Side-chain edits in a minibinder against an Exiguobacterium DUF2716 protein

The target is a DUF2716 domain-containing protein from Exiguobacterium, possibly just one domain of it.

Target sequence: MKPWSWIPMTQAEDKKIWHVIDQQFQFAPSTTVFPSYHAPSPFITYEVDYEKREEIEQMLKRILTDLTVEGKRVMALDWNHQGYWIDPRRPFLRNEEGDWMIPAVPDGDYSFFIASDFRWGYLGHPWEGSITLFGEDMISAFQGTEIFMNEIRRG

Its site consists mostly of loops, where acidic residues (E51, E96, E97, D99, D107, D109) lie alongside the rings of Y50, H81 and W127. The binder, 69 residues long, meets it with two helices.

Starting design: KSRRERIIVMIEYLLEKMVKKVRRFNRKLYDYIHHHEYSADEIINEYRPLVNYLTNAIEIIIRLLKQLQ

Predicted structure:
């Protein structure tokens, strides 16, 4: 077994977690109608700056580490694909293309990084080209970084 | 950076990721055919989401291109 941070979710865990996401976020994937989910307040949605994709990735890893108590895991989700539990304090495995198992910058799939208790999250929308941050801790952590992205909406 | 420039960069990113996803599938298909890795069901379960993804990505790219005029 590879000792990296990405621990595959069981099918039962994945199904249970997506059931919660469907109900609480009213997840409604779309290529034409945005947004596709209702994040809990407070939230801010930013337009992704794809030129900053490497900076966004490193920022996300740092924030996940800062917001997650040692011994706790984060949910890393990819709609309709294998989801993972992450220990953000361990090295992140990259696939053959040099990418994370679940991308920080949405590349055509809904990529979510959510606290195991749903208190905060990072939601990637591939078709809007946006990232929604919810929860005070996540929002404050991101706003403390040097990364600037255009705000689309907040609530 | 202008809205036009941001749209171009997003298109380039999507195209790059489309190529990567197709190449990944082609490697799995090659391994299935020549190395007897994976089952037919595993290949089909990779293929169907790939086609849906490509269709969606192409539709989005066309829409983005129309915004450039």
């Amino acid at each position: 077994m590879k000792p990296w941070s990405w621990i595959p979710m069981t099918q039962a865990e994945d199904k249970k977690i997506w059931h919660v996401i469907d109900q609480q976020f009213q997840f409604a994937p779309s290529t034409t109608v945005f947004p596709s989910y209702h994040a809990p307040s407070p939230f801010i949605t930013y337009e992704v700056d794809y030129e900053k994709r490497e900076e966004i990735e490193q920022m996300l890893k740092r924030i996940l580490t800062d917001l997650t108590v040692e011994g706790k895991r984060v949910m890393a989700l990819d709609w309709n694909h294998q989801g993972y539990w992450i220990d953000p304090r361990r090295p992140f495995l990259r696939n053959e293309e040099g990418d994370w198992m679940i991308p920080a910058v949405p590349d055509g799939d809904y990529s979510f990084f959510i606290a195991s208790d749903f208190r905060w999250g990072y939601l990637g929308h591939p078709w809007e080209g946006s990232i929604t941050l919810f929860g005070e801790d996540m929002i404050s952590a991101f706003q403390g970084t040097e990364i600037f992205m255009n705000e689309i909406r907040r609530g | 950076k202008s809205r036009r420039e941001r749209i171009i960069v997003m298109i380039e990113y999507l195209l790059e990721k489309m190529v990567k996803k197709v190449r990944r599938f082609n490697r799995k298909l090659y391994d299935y055919i020549h190395h007897h890795e994976y089952s037919a069901d595993e290949i089909i379960n990779e293929y169907r989401p790939l086609v849906n993804y490509l269709t969606n990505a192409i539709e989005i790219i066309i829409r983005l291109l129309k915004q450039l005029q």

All structures and binding outcomes here come from computation, and none from experiment. Every edit is to the binder, and each design is compared with the template, the best design up to that point.

Design 1. R27Y+I60F replaces an arginine on helix 1 that forms salt bridges with target E96 and E97, and an isoleucine on helix 2 that rests on target T31 and W127. Predicted binding is much weaker. The binder cannot be placed reliably, so its contacts are unknown. Lost charge pairing or added bulk could be responsible.

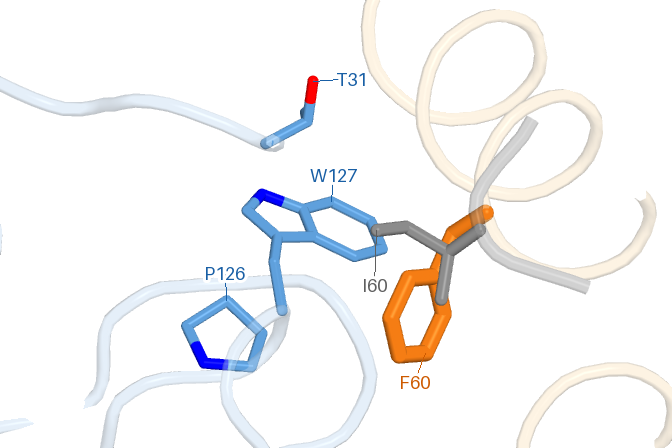
I60F beside target T31, P126 and W127, with the old side chain gray, the new one orange and target residues blue. The close-ups each come from a single predicted structure, whose polar contacts are dashed; only those that persist from model to model count as bonds in the text.

Design 2. Y13F removes the hydroxyl from a helix 1 tyrosine that touches target Y50, R53, V105 and D107 and hydrogen-bonds to the V105 backbone. Predicted binding is reduced. The ring keeps its other neighbors but loses both links to V105, which probably accounts for the cost in this template.

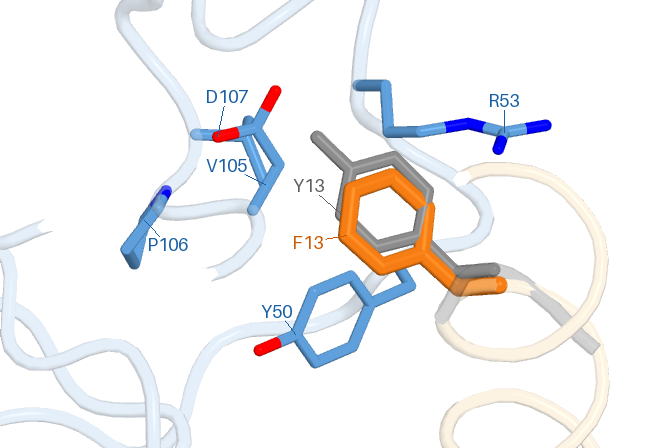
Y13F with target Y50, R53, V105, P106 and D107.

Design 3. V9Y enlarges a helix 1 valine lying against target Y50 and E51. The predicted effect is strongly negative. No dependable arrangement of the complex emerges, perhaps because a space suited to valine cannot hold an aromatic ring.

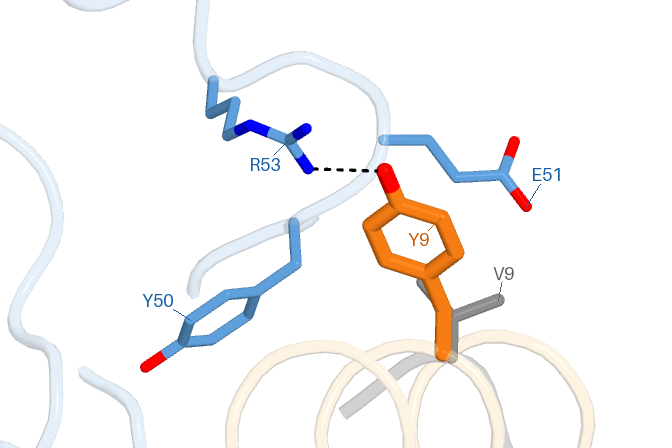
V9Y with target Y50, E51 and R53.

Design 4. K1R+A57G alters the terminal lysine, which pairs with target D49 and E51, and a helix 2 alanine touching target W127. Predicted binding is essentially unchanged, and the template stays. Arginine preserves the charge and both salt bridges, while glycine makes no lasting contact. The alanine's contact seems minor, unless the two edits offset each other.

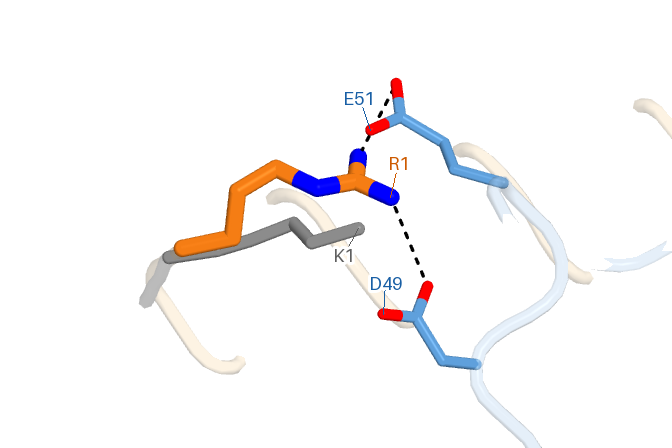
K1R with target D49 and E51.

Design 5. M10R replaces a helix 1 methionine in contact with target Y50 and G129. Predicted binding is stronger, and this design becomes the template. Arginine still lies on Y50 and adds hydrogen bonds to the backbone of target P126 and W127. It probably suits the position because its long stem packs as methionine does, while its tip donates to backbone carbonyls.

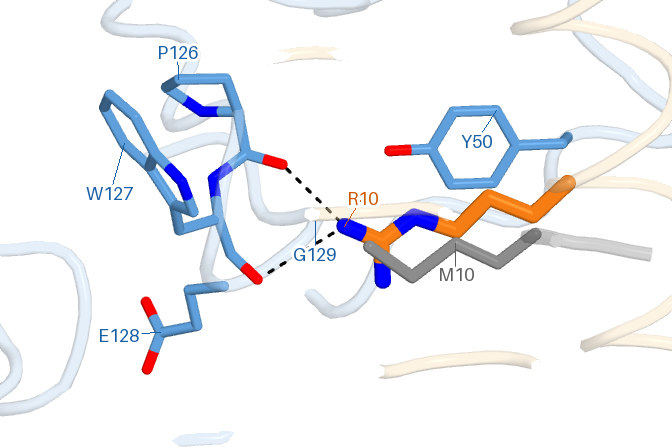
M10R with target Y50, P126, W127, E128 and G129.

Design 6. K17S shortens a helix 1 lysine that pairs with target D99 and touches D107. Predicted binding stays about level, and the edit is not kept. Serine retains the D107 contact but not the salt bridge. A new bridge from binder K21 to target D107 may compensate.

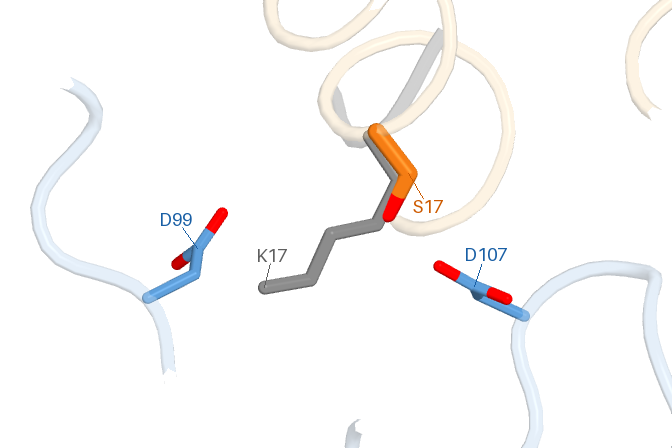
K17S with target D99 and D107.

Design 7. Y13F+P49Y revisits the tyrosine bonded to the target V105 backbone and replaces a helix 2 proline touching target H81. The result is a predicted gain, and both edits enter the template. F13 lacks the hydrogen bond but contacts target Y50, R53, V105, P106 and D107. Y49 spreads across target N80, H81 and D109 and hydrogen-bonds to D109. Since Y13F alone was unfavorable, P49Y is the likelier source, although the template has changed since then and neither edit is isolated here.

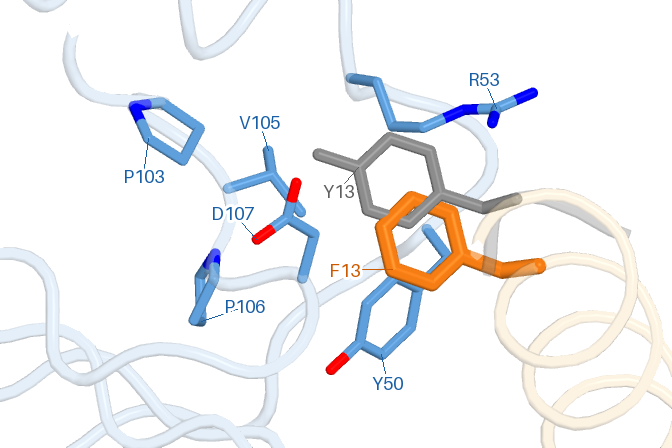
Y13F with target Y50, R53, P103, V105, P106 and D107.

Design 8. F13V+R63M changes the ring spanning target Y50, R53 and V105 to D107, and a helix 2 arginine bonded to the target T31 backbone. This design is predicted to bind more weakly. Valine reaches only Y50, and methionine holds no stable contact. Either the reduced packing or the missing hydrogen bond could explain the loss.

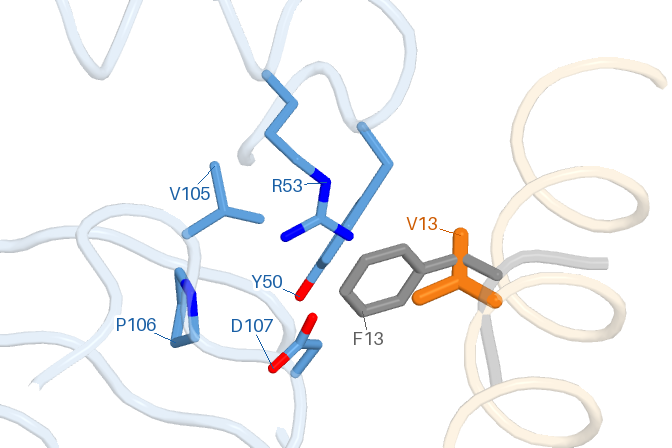
F13V with target Y50, R53, V105, P106 and D107.

Design 9. E46K+I60F reverses the charge of a helix 2 glutamate hydrogen-bonded to target H81 and enlarges the isoleucine on target W127. A large predicted loss follows. Lysine leaves H81, while phenylalanine stays on W127 without adding partners. Both designs containing I60F fare badly, which casts suspicion on it, but each carries a second edit.

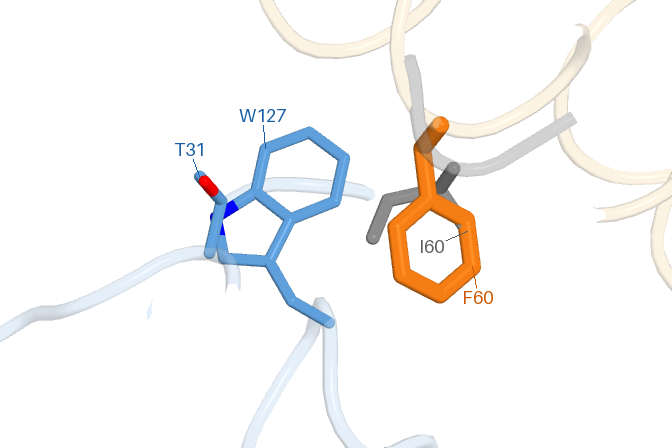
I60F with target T31 and W127.

Design 10. R6S removes a helix 1 arginine that lies against target E47 and forms a salt bridge with it. Predicted binding barely moves, so the template is retained. Serine has no persistent partner, suggesting that this bridge contributes little.

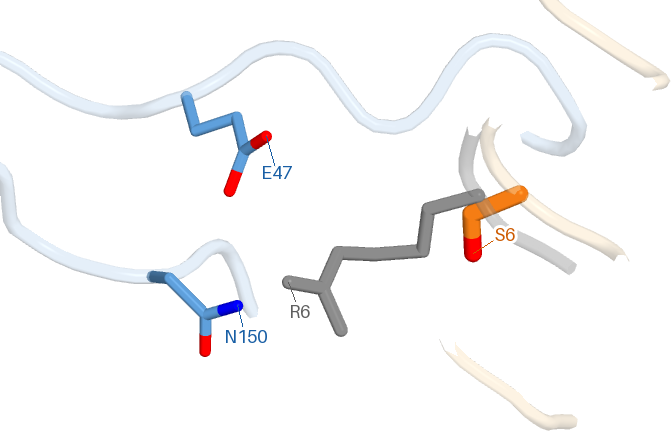
R6S with target E47 and N150.

Design 11. Y49S+Y53W replaces two helix 2 tyrosines. The first covers target N80, H81 and D109, and the second touches target G108 and W127 and bonds to the D107 backbone. Predicted binding is sharply reduced. Serine only grazes H81, whereas tryptophan keeps its packing and bonds to the G108 backbone instead. The contacts point toward position 49, without clearing Y53W.

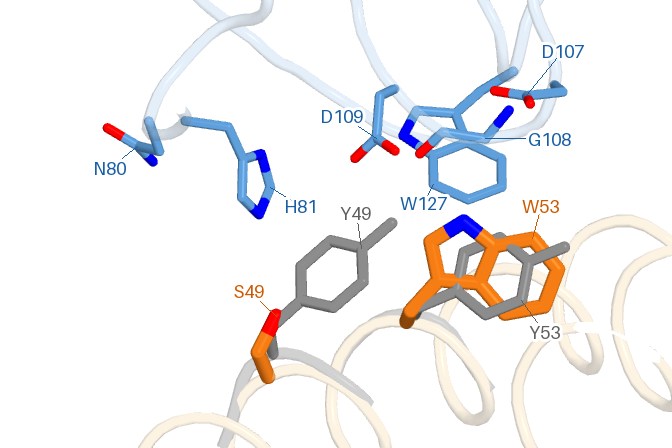
Y49S and Y53W with target N80, H81, D107, G108, D109 and W127.

Design 12. F13M puts a flexible chain in place of the ring that meets target Y50, R53, V105, P106 and D107. The predicted effect is negative. Methionine keeps only Y50 and D107. As with valine, hydrophobic character seems insufficient without a broad, flat ring to span the patch.

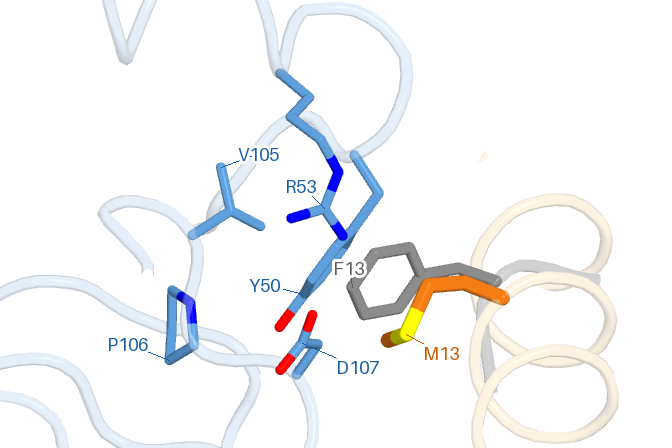
F13M with target Y50, R53, V105, P106 and D107.

Design 13. R24E reverses the charge of a helix 1 arginine resting on target E97. Predicted binding is improved, and the edit joins the template. Glutamate keeps that contact and hydrogen-bonds to target N95, although it sits near the like-charged D99. Binder L14, K17 and K20 also gain contacts with target D107 or D99. The arginine had no salt bridge to lose, so these additions may outweigh the repulsion.

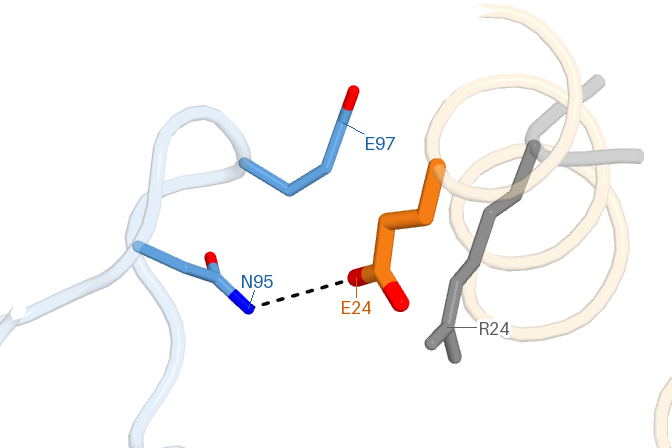
R24E with target N95 and E97.

Design 14. K20Y+I60M replaces a helix 1 lysine that pairs with target D99 and bonds to the E97 backbone, together with the isoleucine on target P126 and W127. Predicted binding is far weaker. Tyrosine merely touches E97, and methionine only W127. Losing both polar links on an acidic loop is plausibly costly, but the poorer packing at position 60 may share the blame.

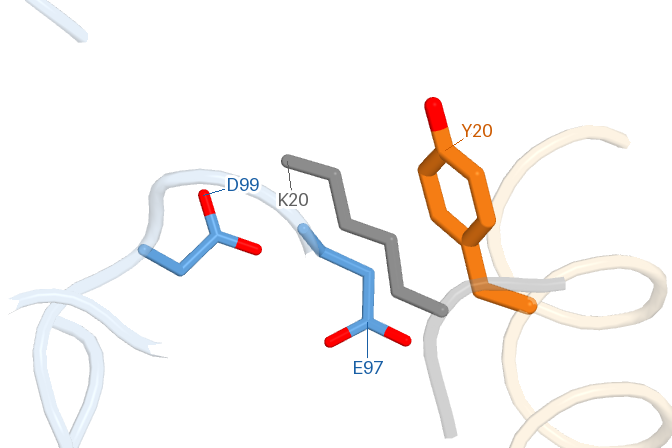
K20Y with target E97 and D99.

Design 15. Y49Q replaces the tyrosine that lies on target H81 and D109 and hydrogen-bonds to D109. The design is predicted to bind much more weakly. Glutamine touches and bonds to H81 but loses D109, and binder E46 also lets go of H81. This single edit suggests that tyrosine's ring and reach matter, and that another polar group cannot simply stand in.

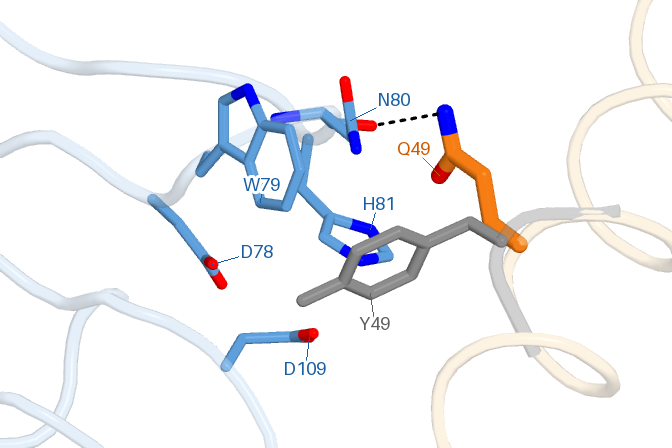
Y49Q with target D78, W79, N80, H81 and D109.

Design 16. I60L swaps the isoleucine on target P126 and W127 for its isomer. Predicted binding is weaker. Leucine keeps only W127, and binder Y49 loses its hold on target D109. With size unchanged, the position of the branch probably determines how well helix 2 sits.

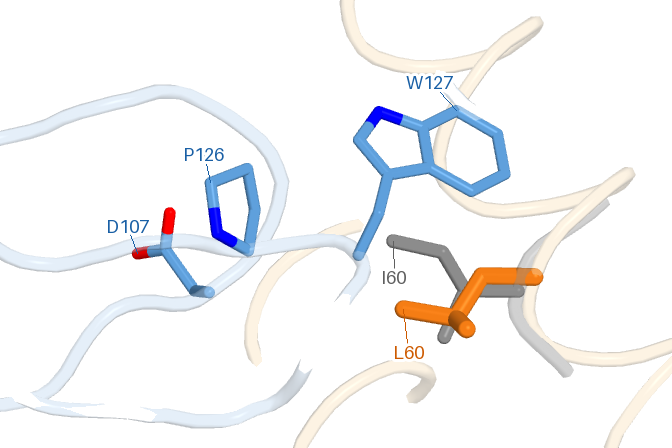
I60L with target D107, P126 and W127.

Design 17. E59P+I60A changes a helix 2 glutamate touching target W127 and the adjacent isoleucine on P126 and W127. The predicted loss is large. Proline makes no sustained contact, and alanine retains only W127. Proline may distort the helix and alanine may underfill the space, but their effects cannot be separated.

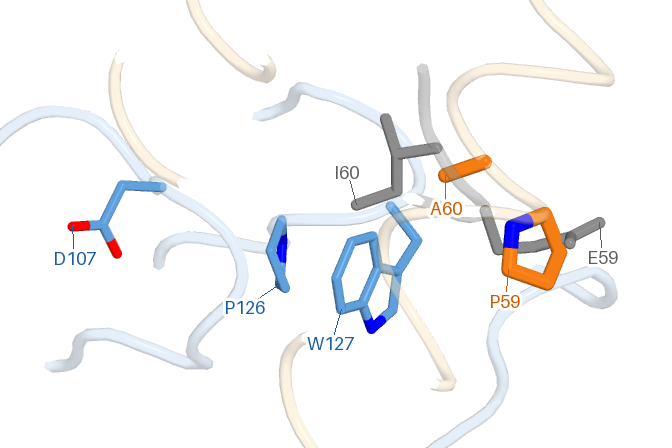
E59P and I60A with target D107, P126 and W127.

The best overall is design 13, which carries M10R+Y13F+P49Y+R24E. It is predicted to bind much more tightly than the starting design, and its interface is modelled with confidence.

Final design: KSRRERIIVRIEFLLEKMVKKVREFNRKLYDYIHHHEYSADEIINEYRYLVNYLTNAIEIIIRLLKQLQ

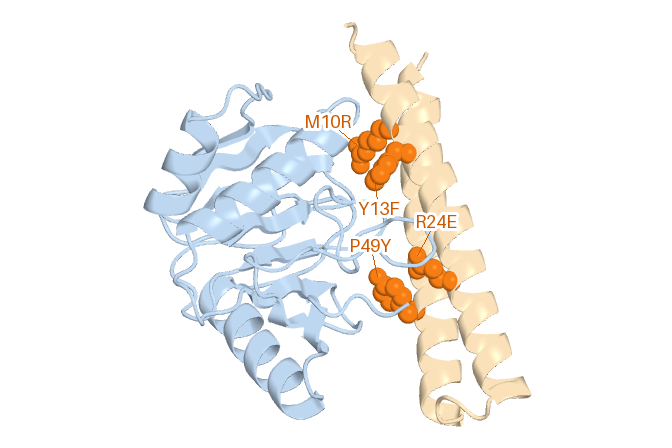
The whole final complex, with the target pale blue, the binder pale orange and side chains that differ from the start as orange spheres.

On helix 1, the predictions favor a compact residue at position 9 against target Y50 and E51, arginine at 10 to reach the target P126 and W127 backbone, and an aromatic ring at 13, with no clear advantage for phenylalanine over tyrosine. Along the target's acidic loop they favor glutamate at 24, bonded to N95. Binder K20 and R27 also appear worth keeping, though each was changed only alongside position 60. The salt bridges from binder positions 6 and 17 seem individually dispensable.

On helix 2, the predictions favor tyrosine at 49, spanning target H81 and D109, and isoleucine at 60, fitted against target P126 and W127. They argue against a bulky ring at 9, a nonaromatic residue at 13, a smaller polar residue at 49 and even a leucine at 60. Evidence against proline at 59 and lysine at 46 is less direct, since it comes only from paired edits.